# Changing a minibinder against a META domain-containing protein

The target was a META domain-containing protein from Wielerella bovis.

Target sequence: MKFLPLLCAALLCACTTSIPNQQNTIVNQQNAPSLPLAGKWQLAAFTGFSTQQIQQAQAYMDLSKMPDAHANMGCNQLIFQAKIIDATQIQFDNIASTLMACDEEMKLEQTFSQASHQGAWTYSLQNNRLILRHEMGVEMQFTP

Starting binder sequence: QIHVPDSSPEEVREFAERLIAQARRRGDLEIAKNILERMYRYFKFLGGLEEQLEVLEEKLREAQ

A model of the two together, with the target as the first chain:
């Protein structure tokens, strides 16, 4: 009687062909260095602003066609270039606006524009939120 | 309570050109026209911005 575990070896062969270690490659189905930030994003939190101010602004940032981007944060229409610099940094260049004067409604866009002019933003996606953190301490959070 | 920013006709032209060019790339030309119309009504309400209004009229015709 051969106690050769060859029987087990034969079964292993069959299993390995269906194991898609190939599935290691399947794990790569998010393979493309995708544009994780693409989409229209609704502002949900902004350092220095109350929930009521943010809700009244109905603020959004549209990154669906990067680098071309636009936003409205309660007063002017903003147009700009949004560029992913690396795995953690995003840059907002050439910010221009419709040149209207508003009172309180301009404060969100002014803060965003000043921060973008004065330093770097980092981005992350957490819990279906886009989080932008500025190196000087300002944070913005968006939902889809 | 509304302030007019210091906007030259050249600044208005540059903005409108960038807006239209971006809108053509995005396929959003109707949105760009609406934005320019809002700027036009705002500047007309303020008064004294005739050169800026002429630029906006030209760009609105261009965006057809």
């Amino acid at each position: 009687m051969k106690f050769l575990p060859l029987l087990c070896a034969a079964l292993l062969c069959a299993c390995t062909t269906s194991i898609p270690n190939q599935q290691n490659t399947i794990v790569n189905q998010q393979n493309a260095p995708s544009l994780p930030l693409a989409g229209k994003w609704q502002l949900a939190a902004f350092t220095g602003f109350s929930t009521q101010q943010i809700q009244q602004a109905q603020a959004y940032m549209d990154l669906s066609k990067m680098p071309d981007a636009h936003a409205n944060m309660g007063c002017n229409q903003l147009i700009f270039q949004a560029k992913i610099i690396d795995a953690t940094q995003i840059q907002f260049d050439n910010i221009a606006s419709t040149l209207m004067a508003c009172d309180e409604e301009m404060k969100l866009e002014q803060t965003f524009s000043q921060a973008s002019h004065q330093g770097a933003w980092t981005y992350s996606l957490q819990n279906n939120r886009l989080i932008l953190r500025h190196e000087m301490g300002v944070e913005m959070q968006f939902t889809p | 309570q509304i302030h007019v920013p210091d906007s030259s006709p050249e600044e208005v032209r540059e903005f409108a050109e960038r807006l239209i060019a971006q809108a053509r790339r995005r396929g959003d030309l109707e949105i760009a026209k609406n934005i320019l119309e809002r700027m036009y009504r705002y500047f007309k309400f303020l008064g004294g911005l005739e050169e800026q209004l002429e630029v906006l009229e030209e760009k609105l015709r261009e965006a057809q």

All structures and outcomes here were predicted by computer, and none was measured in an experiment.

## 1. R18E

The change R18E, in helix 1 of the binder, ranked worse than the starting design, which remained the incumbent. R18 had rested against target N94 and hydrogen-bonded to its backbone. With glutamate, the binder could not be placed reliably on the target. An arginine side chain can donate a hydrogen bond and a carboxylate cannot, which may explain the loss.

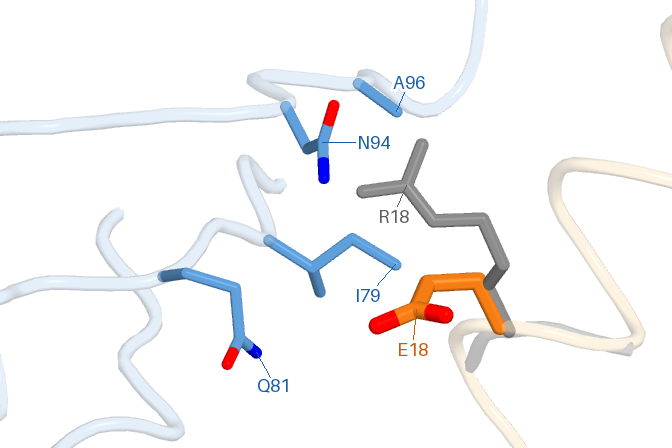
R18E laid onto the earlier pose, with the old side chain gray, the new one orange, and target I79, Q81, N94 and A96 blue. These views use one predicted model apiece and draw its polar contacts as dashes; the discussion ignores those that don't recur across predictions.

## 2. Q1D

Q1D, at the binder's N-terminus, left the ranking about where it was, and the incumbent stayed. Q1 had only grazed target D103, and aspartate found no lasting partner. Elsewhere, binder R38 came to lie against target M100, without any evident benefit.

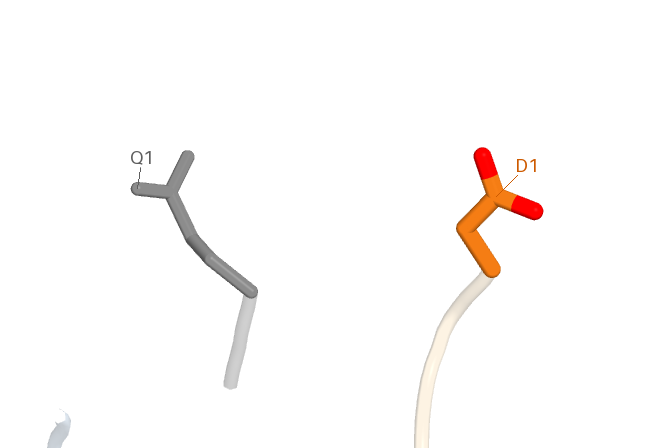
Q1D, with the old binder laid onto the new pose and no target residue near enough to draw.

## 3. R26L

With R26L in helix 1, the design ranked worse and was dropped. R26 had formed a salt bridge with target D62, leaned on K65 and D68, and hydrogen-bonded to H70 and the D68 backbone. The leucine design had no dependable predicted arrangement. Leucine offers neither charge nor side-chain hydrogen bonds, so it was probably a poor match for this polar patch.

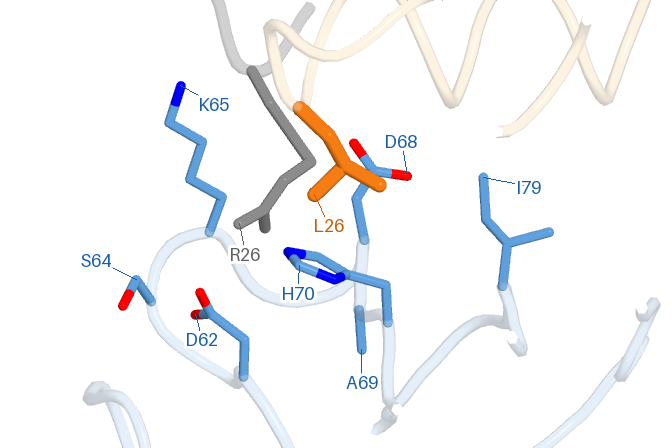
R26L among target D62, S64, K65, D68 and H70.

## 4. R18Y

R18Y ranked worse than the incumbent and was not kept. Where binder R18 had met target N94 and its backbone, tyrosine left the whole placement uncertain. Its hydroxyl can donate a hydrogen bond, so simply having a donor seemed insufficient. Arginine's charge, reach or flexibility may also have mattered.

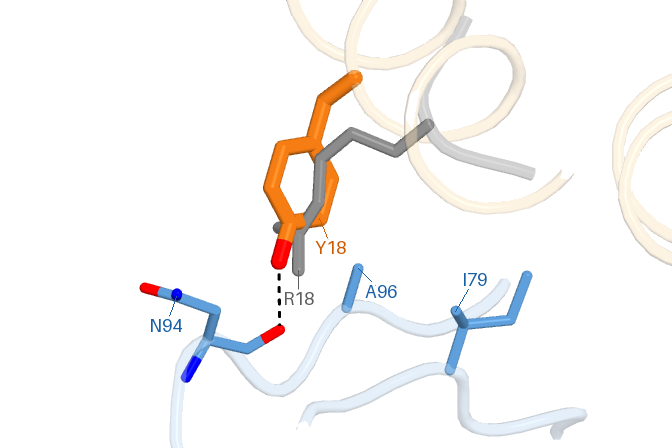
R18Y beside target I79, N94 and A96.

## 5. R18F

Phenylalanine at the same binder position, R18F, also ranked worse. The predicted complex was too uncertain to show what replaced the contacts with target N94. Since an acid and two aromatic residues had all fallen short, the likeliest reading was that the site suited a long, flexible, positive donor. The incumbent kept R18.

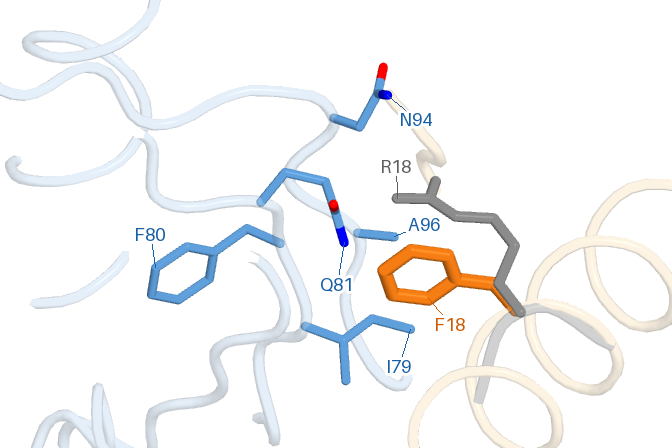
R18F laid onto the earlier pose, near target I79, F80, Q81, N94 and A96.

## 6. L19G

The design carrying L19G in helix 1 ranked worse and was set aside. L19 had made a hydrophobic contact with target I79, whereas the glycine design gave no trustworthy placement. Glycine removes the side chain and also tends to destabilize helices. Either effect could have been responsible, and this change did not separate them.

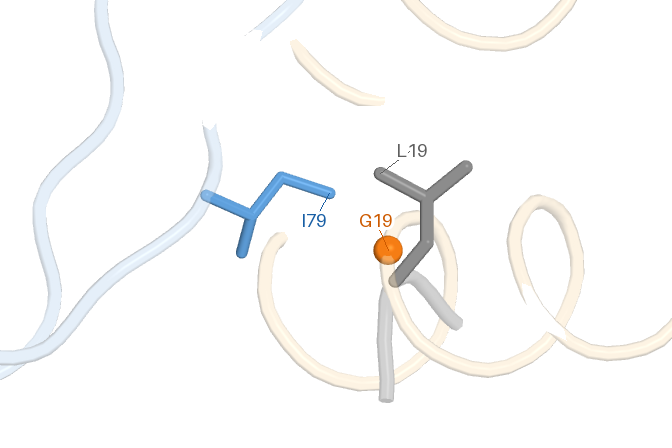
L19G opposite target I79.

## 7. I31F

I31F, in helix 2, ranked far better and became the incumbent. I31 had made no consistent contact with the target, but F31 lay against target H70 and Q77. Binder R38 also gained contact with target M100, while binder R26 stopped packing against target D68. The larger side chain probably spanned a gap that isoleucine could not, and a flat ring can sit well against histidine and the amide of glutamine.

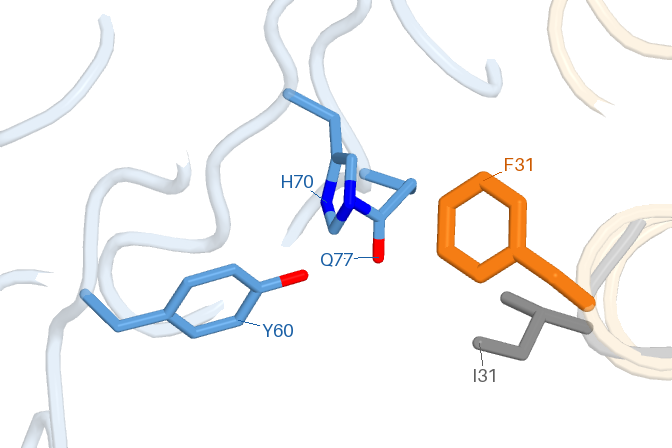
I31F with target Y60, H70 and Q77.

## 8. R25Y

Made in helix 1 of the I31F incumbent, R25Y ranked far worse and was discarded. R25 had formed a salt bridge with target D68, whereas tyrosine merely brushed target K65 and D68. The likely cost was leaving that aspartate without its polar partner, with the bulky neutral ring supplying almost no packing in return.

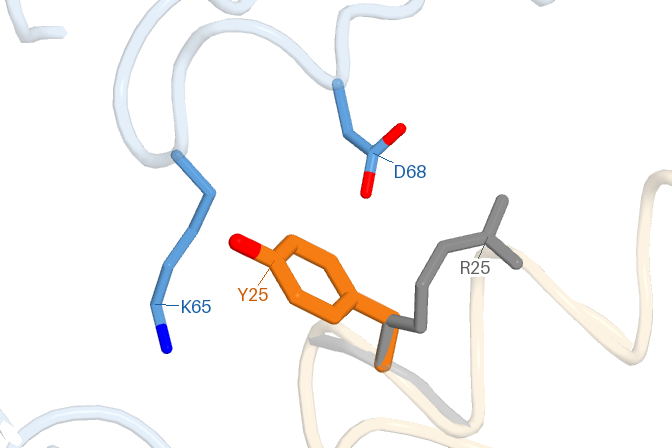
R25Y near target K65 and D68, with the old binder laid onto the new pose.

## 9. I35V

Shortening a helix 2 side chain with I35V gave a design that ranked better, and the change joined I31F in the incumbent. Both isoleucine and valine touched target Q77, so the differences lay elsewhere. Binder Q22 gained contact with target I79 and a hydrogen bond to the F80 backbone, and binder R26 gained one to the target's D68 backbone. Removing a single carbon may have let helix 1 settle more closely, although the contact at position 35 did not itself explain the gain.

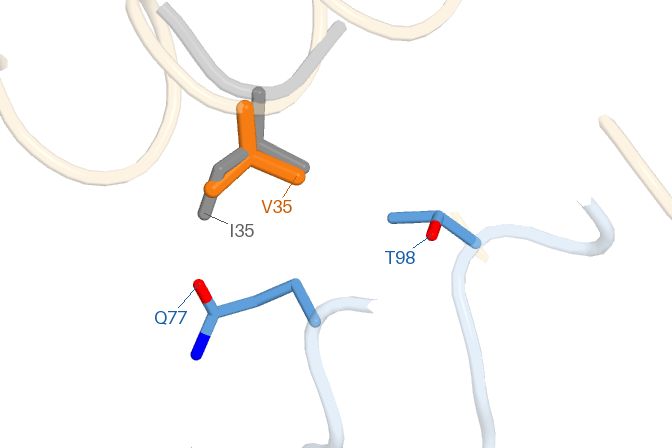
I35V beside target Q77 and T98.

## 10. Q22F

Q22F, in helix 1, ranked better and was carried forward with I31F and I35V. Glutamine had touched target D68 and I79 and hydrogen-bonded to the backbones of A69 and F80. Phenylalanine gave up those bonds and spread across target D68, A69, H70 and I79. In addition, binder R18 reached target A96, and binder F31 reached target I79.

Broad coverage of these strands apparently outweighed the lost hydrogen bonds. Such bonds often bring little net gain, because polar groups must give up water to form them.

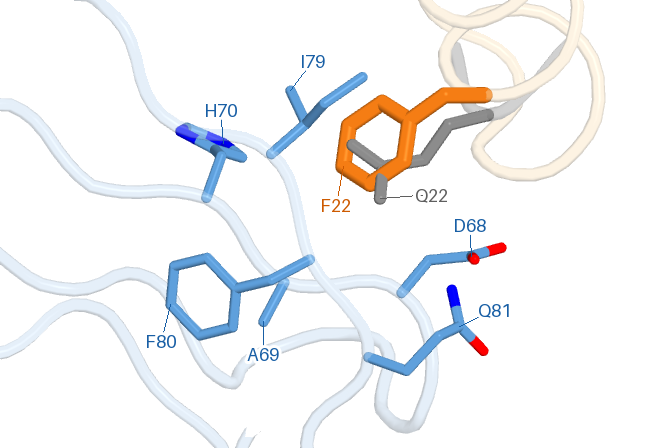
Q22F against target D68, A69, H70, I79, F80 and Q81.

## 11. R25H

R25H ranked about level with the incumbent, which kept its arginine. R25 had provided packing and a salt bridge to target D68, and histidine hydrogen-bonded to that residue instead. Neighboring binder R26 lost its salt bridge with target D62 and its bond to the D68 backbone, at no clear cost. Set beside R25Y, which was made on an earlier incumbent, this suggested that position 25 needed a real polar link to target D68, though not necessarily a salt bridge.

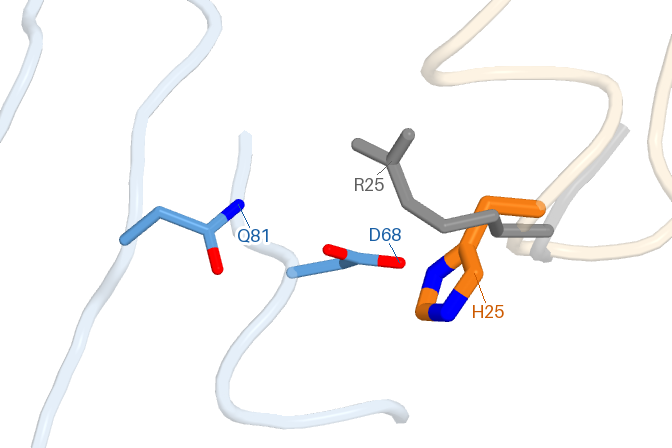
R25H with target D68 and Q81.

## 12. I2G

I2G, in the binder's N-terminal loop, made no appreciable difference and was not adopted. Although I2 had touched target A101 in the starting design, it had no persistent contact in the incumbent, and neither did glycine. There was apparently little at the interface for this change to remove.

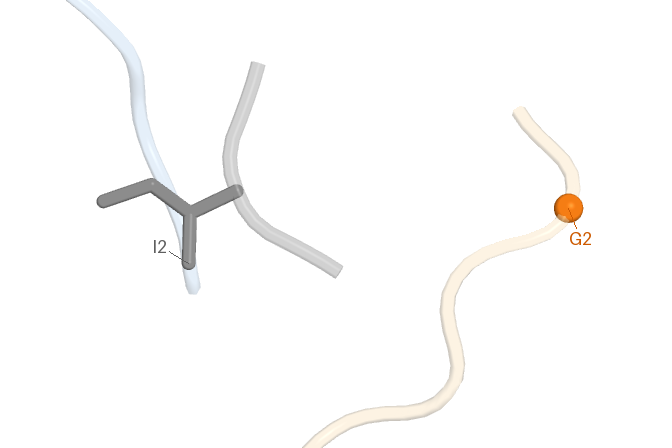
I2G, with the old binder laid onto the new pose and no target residue within drawing range.

## 13. R26D

The charge reversal R26D ranked worse, leaving the incumbent in place. R26 had made a salt bridge with target D62, hydrogen-bonded to S64, H70 and the D68 backbone, and rested on K65 and D68. Aspartate retained only the K65 packing and a hydrogen bond from the binder's backbone to that lysine. It also brought a negative charge close to target D68. Repulsion may have contributed, but neutral leucine had ranked worse too, so loss of arginine's polar network was the more general explanation.

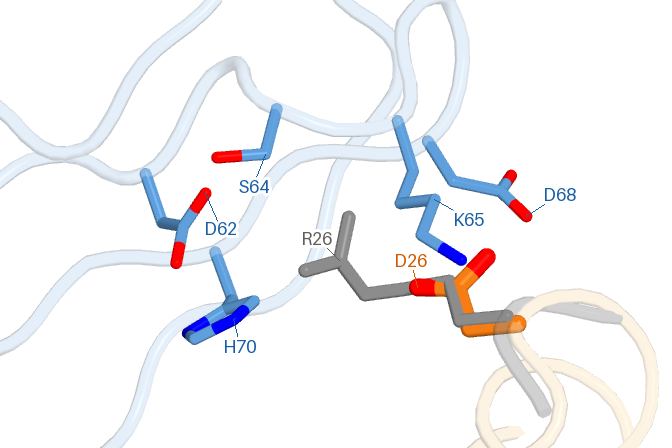
R26D among target D62, S64, K65, D68 and H70.

## 14. E11I

After E11I, early in helix 1, the ranking was essentially unchanged, and the incumbent stood. Glutamate and isoleucine each only skimmed target L99. Binder P5 gained contact with that leucine, while binder R18 lost contact with target A96. Position 11 seemed too peripheral for a hydrophobic side chain to bury much surface.

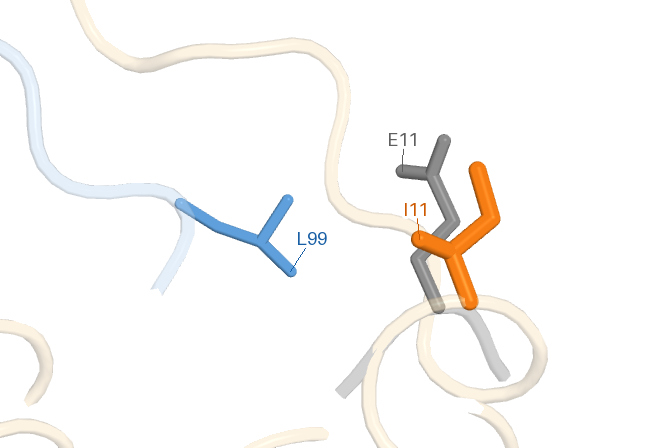
E11I near target L99.

## 15. R38L

R38L, in helix 2, roughly tied with the incumbent and was not taken forward. R38 had hydrogen-bonded to the backbone of target C75 and lain against M100. Leucine preserved the methionine contact, as suits a nonpolar side chain, but lost the hydrogen bond. That bond therefore appeared dispensable.

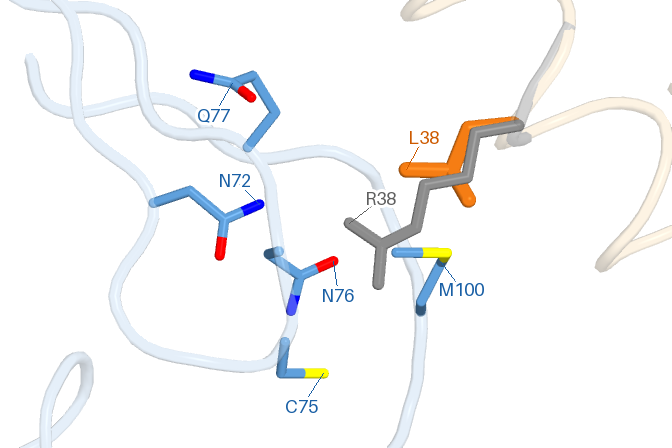
R38L with target N72, C75, N76, Q77 and M100.

## 16. R38K

The conservative change R38K likewise ranked about the same, so R38 stayed. Lysine kept the positive charge but lost the bond to target C75 and came only into faint contact with N72 and M100. Together with R38L, this implied that neither the hydrogen bond nor firm packing at this binder position contributed much.

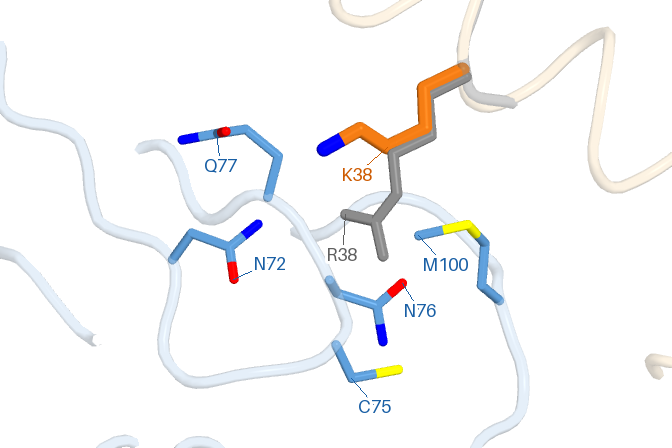
R38K beside target N72, C75, N76, Q77 and M100.

## 17. Q1R

Q1R ranked neither better nor worse to any clear degree, and the incumbent was retained. Neither glutamine nor arginine held a stable contact with the target. An extra positive charge at the binder's tip evidently had nothing to pair with.

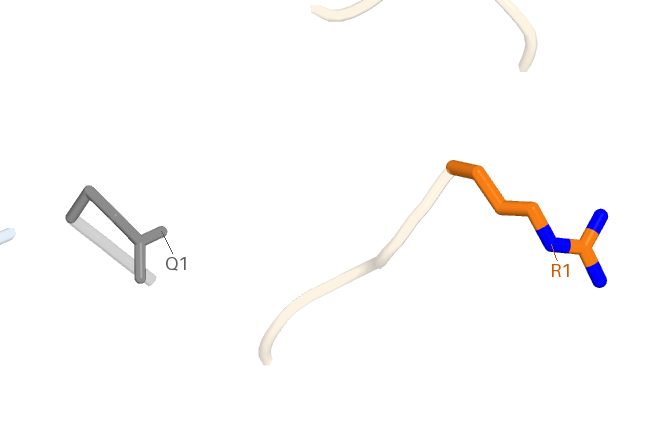
Q1R, with the old binder laid onto the new pose and no target residue close enough to show.

## 18. F22E

With F22E, the design ranked far worse and was rejected. The ring had covered target D68, A69, H70 and I79, but glutamate touched only D68, placing like charges together. Binder R18 also lost contact with target A96, and binder R26 lost its packing on target D68 and its backbone hydrogen bond to K65. Lost coverage and repulsion probably combined to disturb helix 1 beyond the changed residue.

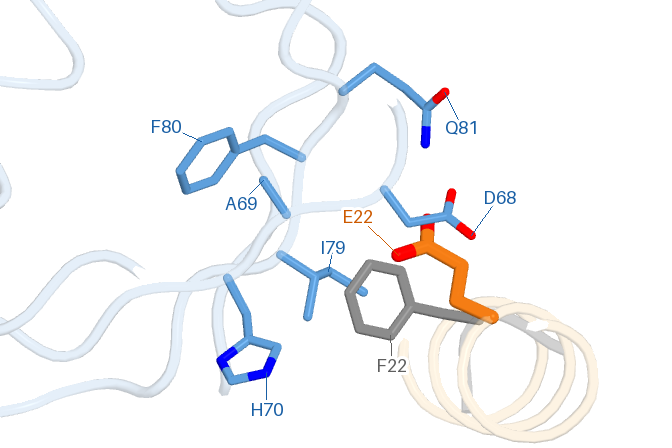
F22E against target D68, A69, H70, I79, F80 and Q81.

## 19. Q1E

Q1E ranked on a par with the incumbent and did not replace it. Glutamate, like the glutamine before it, made no sustained contact with the target. With aspartate, arginine and glutamate all tolerated, charge at binder position 1 seemed unimportant.

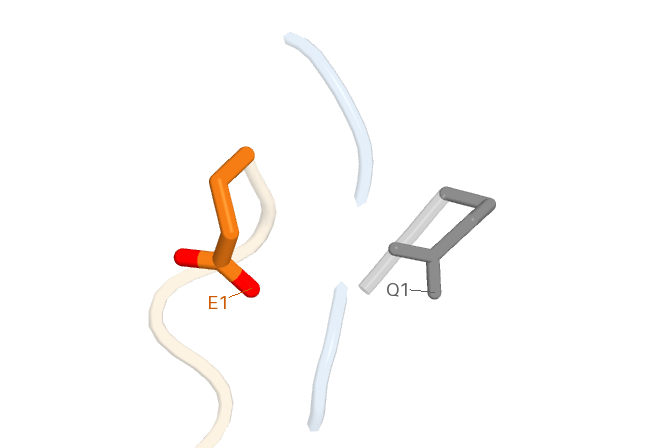
Q1E, with the old binder laid onto the new pose and the target too distant to draw.

## What the predictions favored

The best design carried Q22F+I31F+I35V. It ranked far better than the starting design, and its interface was predicted with confidence.

Best binder sequence: QIHVPDSSPEEVREFAERLIAFARRRGDLEFAKNVLERMYRYFKFLGGLEEQLEVLEEKLREAQ

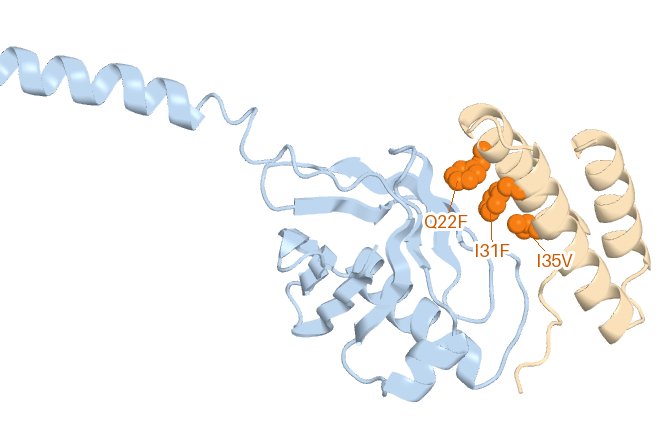
The whole complex, with the target pale blue, the binder pale orange and the side chains of Q22F+I31F+I35V as orange spheres.

The predictions favored aromatic packing over the target's strands around H70 and I79, supplied by binder F22 and F31. At binder position 35, against target Q77, the smaller valine was preferred to isoleucine. Binder position 19 did better with a hydrophobic, helix-forming leucine on target I79 than with glycine.

Around this patch, the predictions favored particular polar partners. Binder R18 engaged the backbone of target N94, and binder R26 reached the polar cluster around target D62, S64, D68 and H70. Arginine outranked every replacement tried at both positions. Binder position 25 accepted arginine or histidine, each linked to target D68.

Other modelled contacts came from binder F15 on target I79 and A96 to T98, binder M39 on target T98, and binder Y42 on target M100 and A101. These positions were never changed, so their preferences remained untested. Binder positions 1, 2, 11 and 38 were indifferent to the changes tried.

The changes to avoid, by these predictions, were acids at binder positions 22 and 26, close to target D68, along with leucine at 26, tyrosine at 25, glycine at 19, and acidic or aromatic residues at 18. Added rings helped where they lay against the target's strands, and hurt where they displaced an arginine from its polar partner without replacing the link.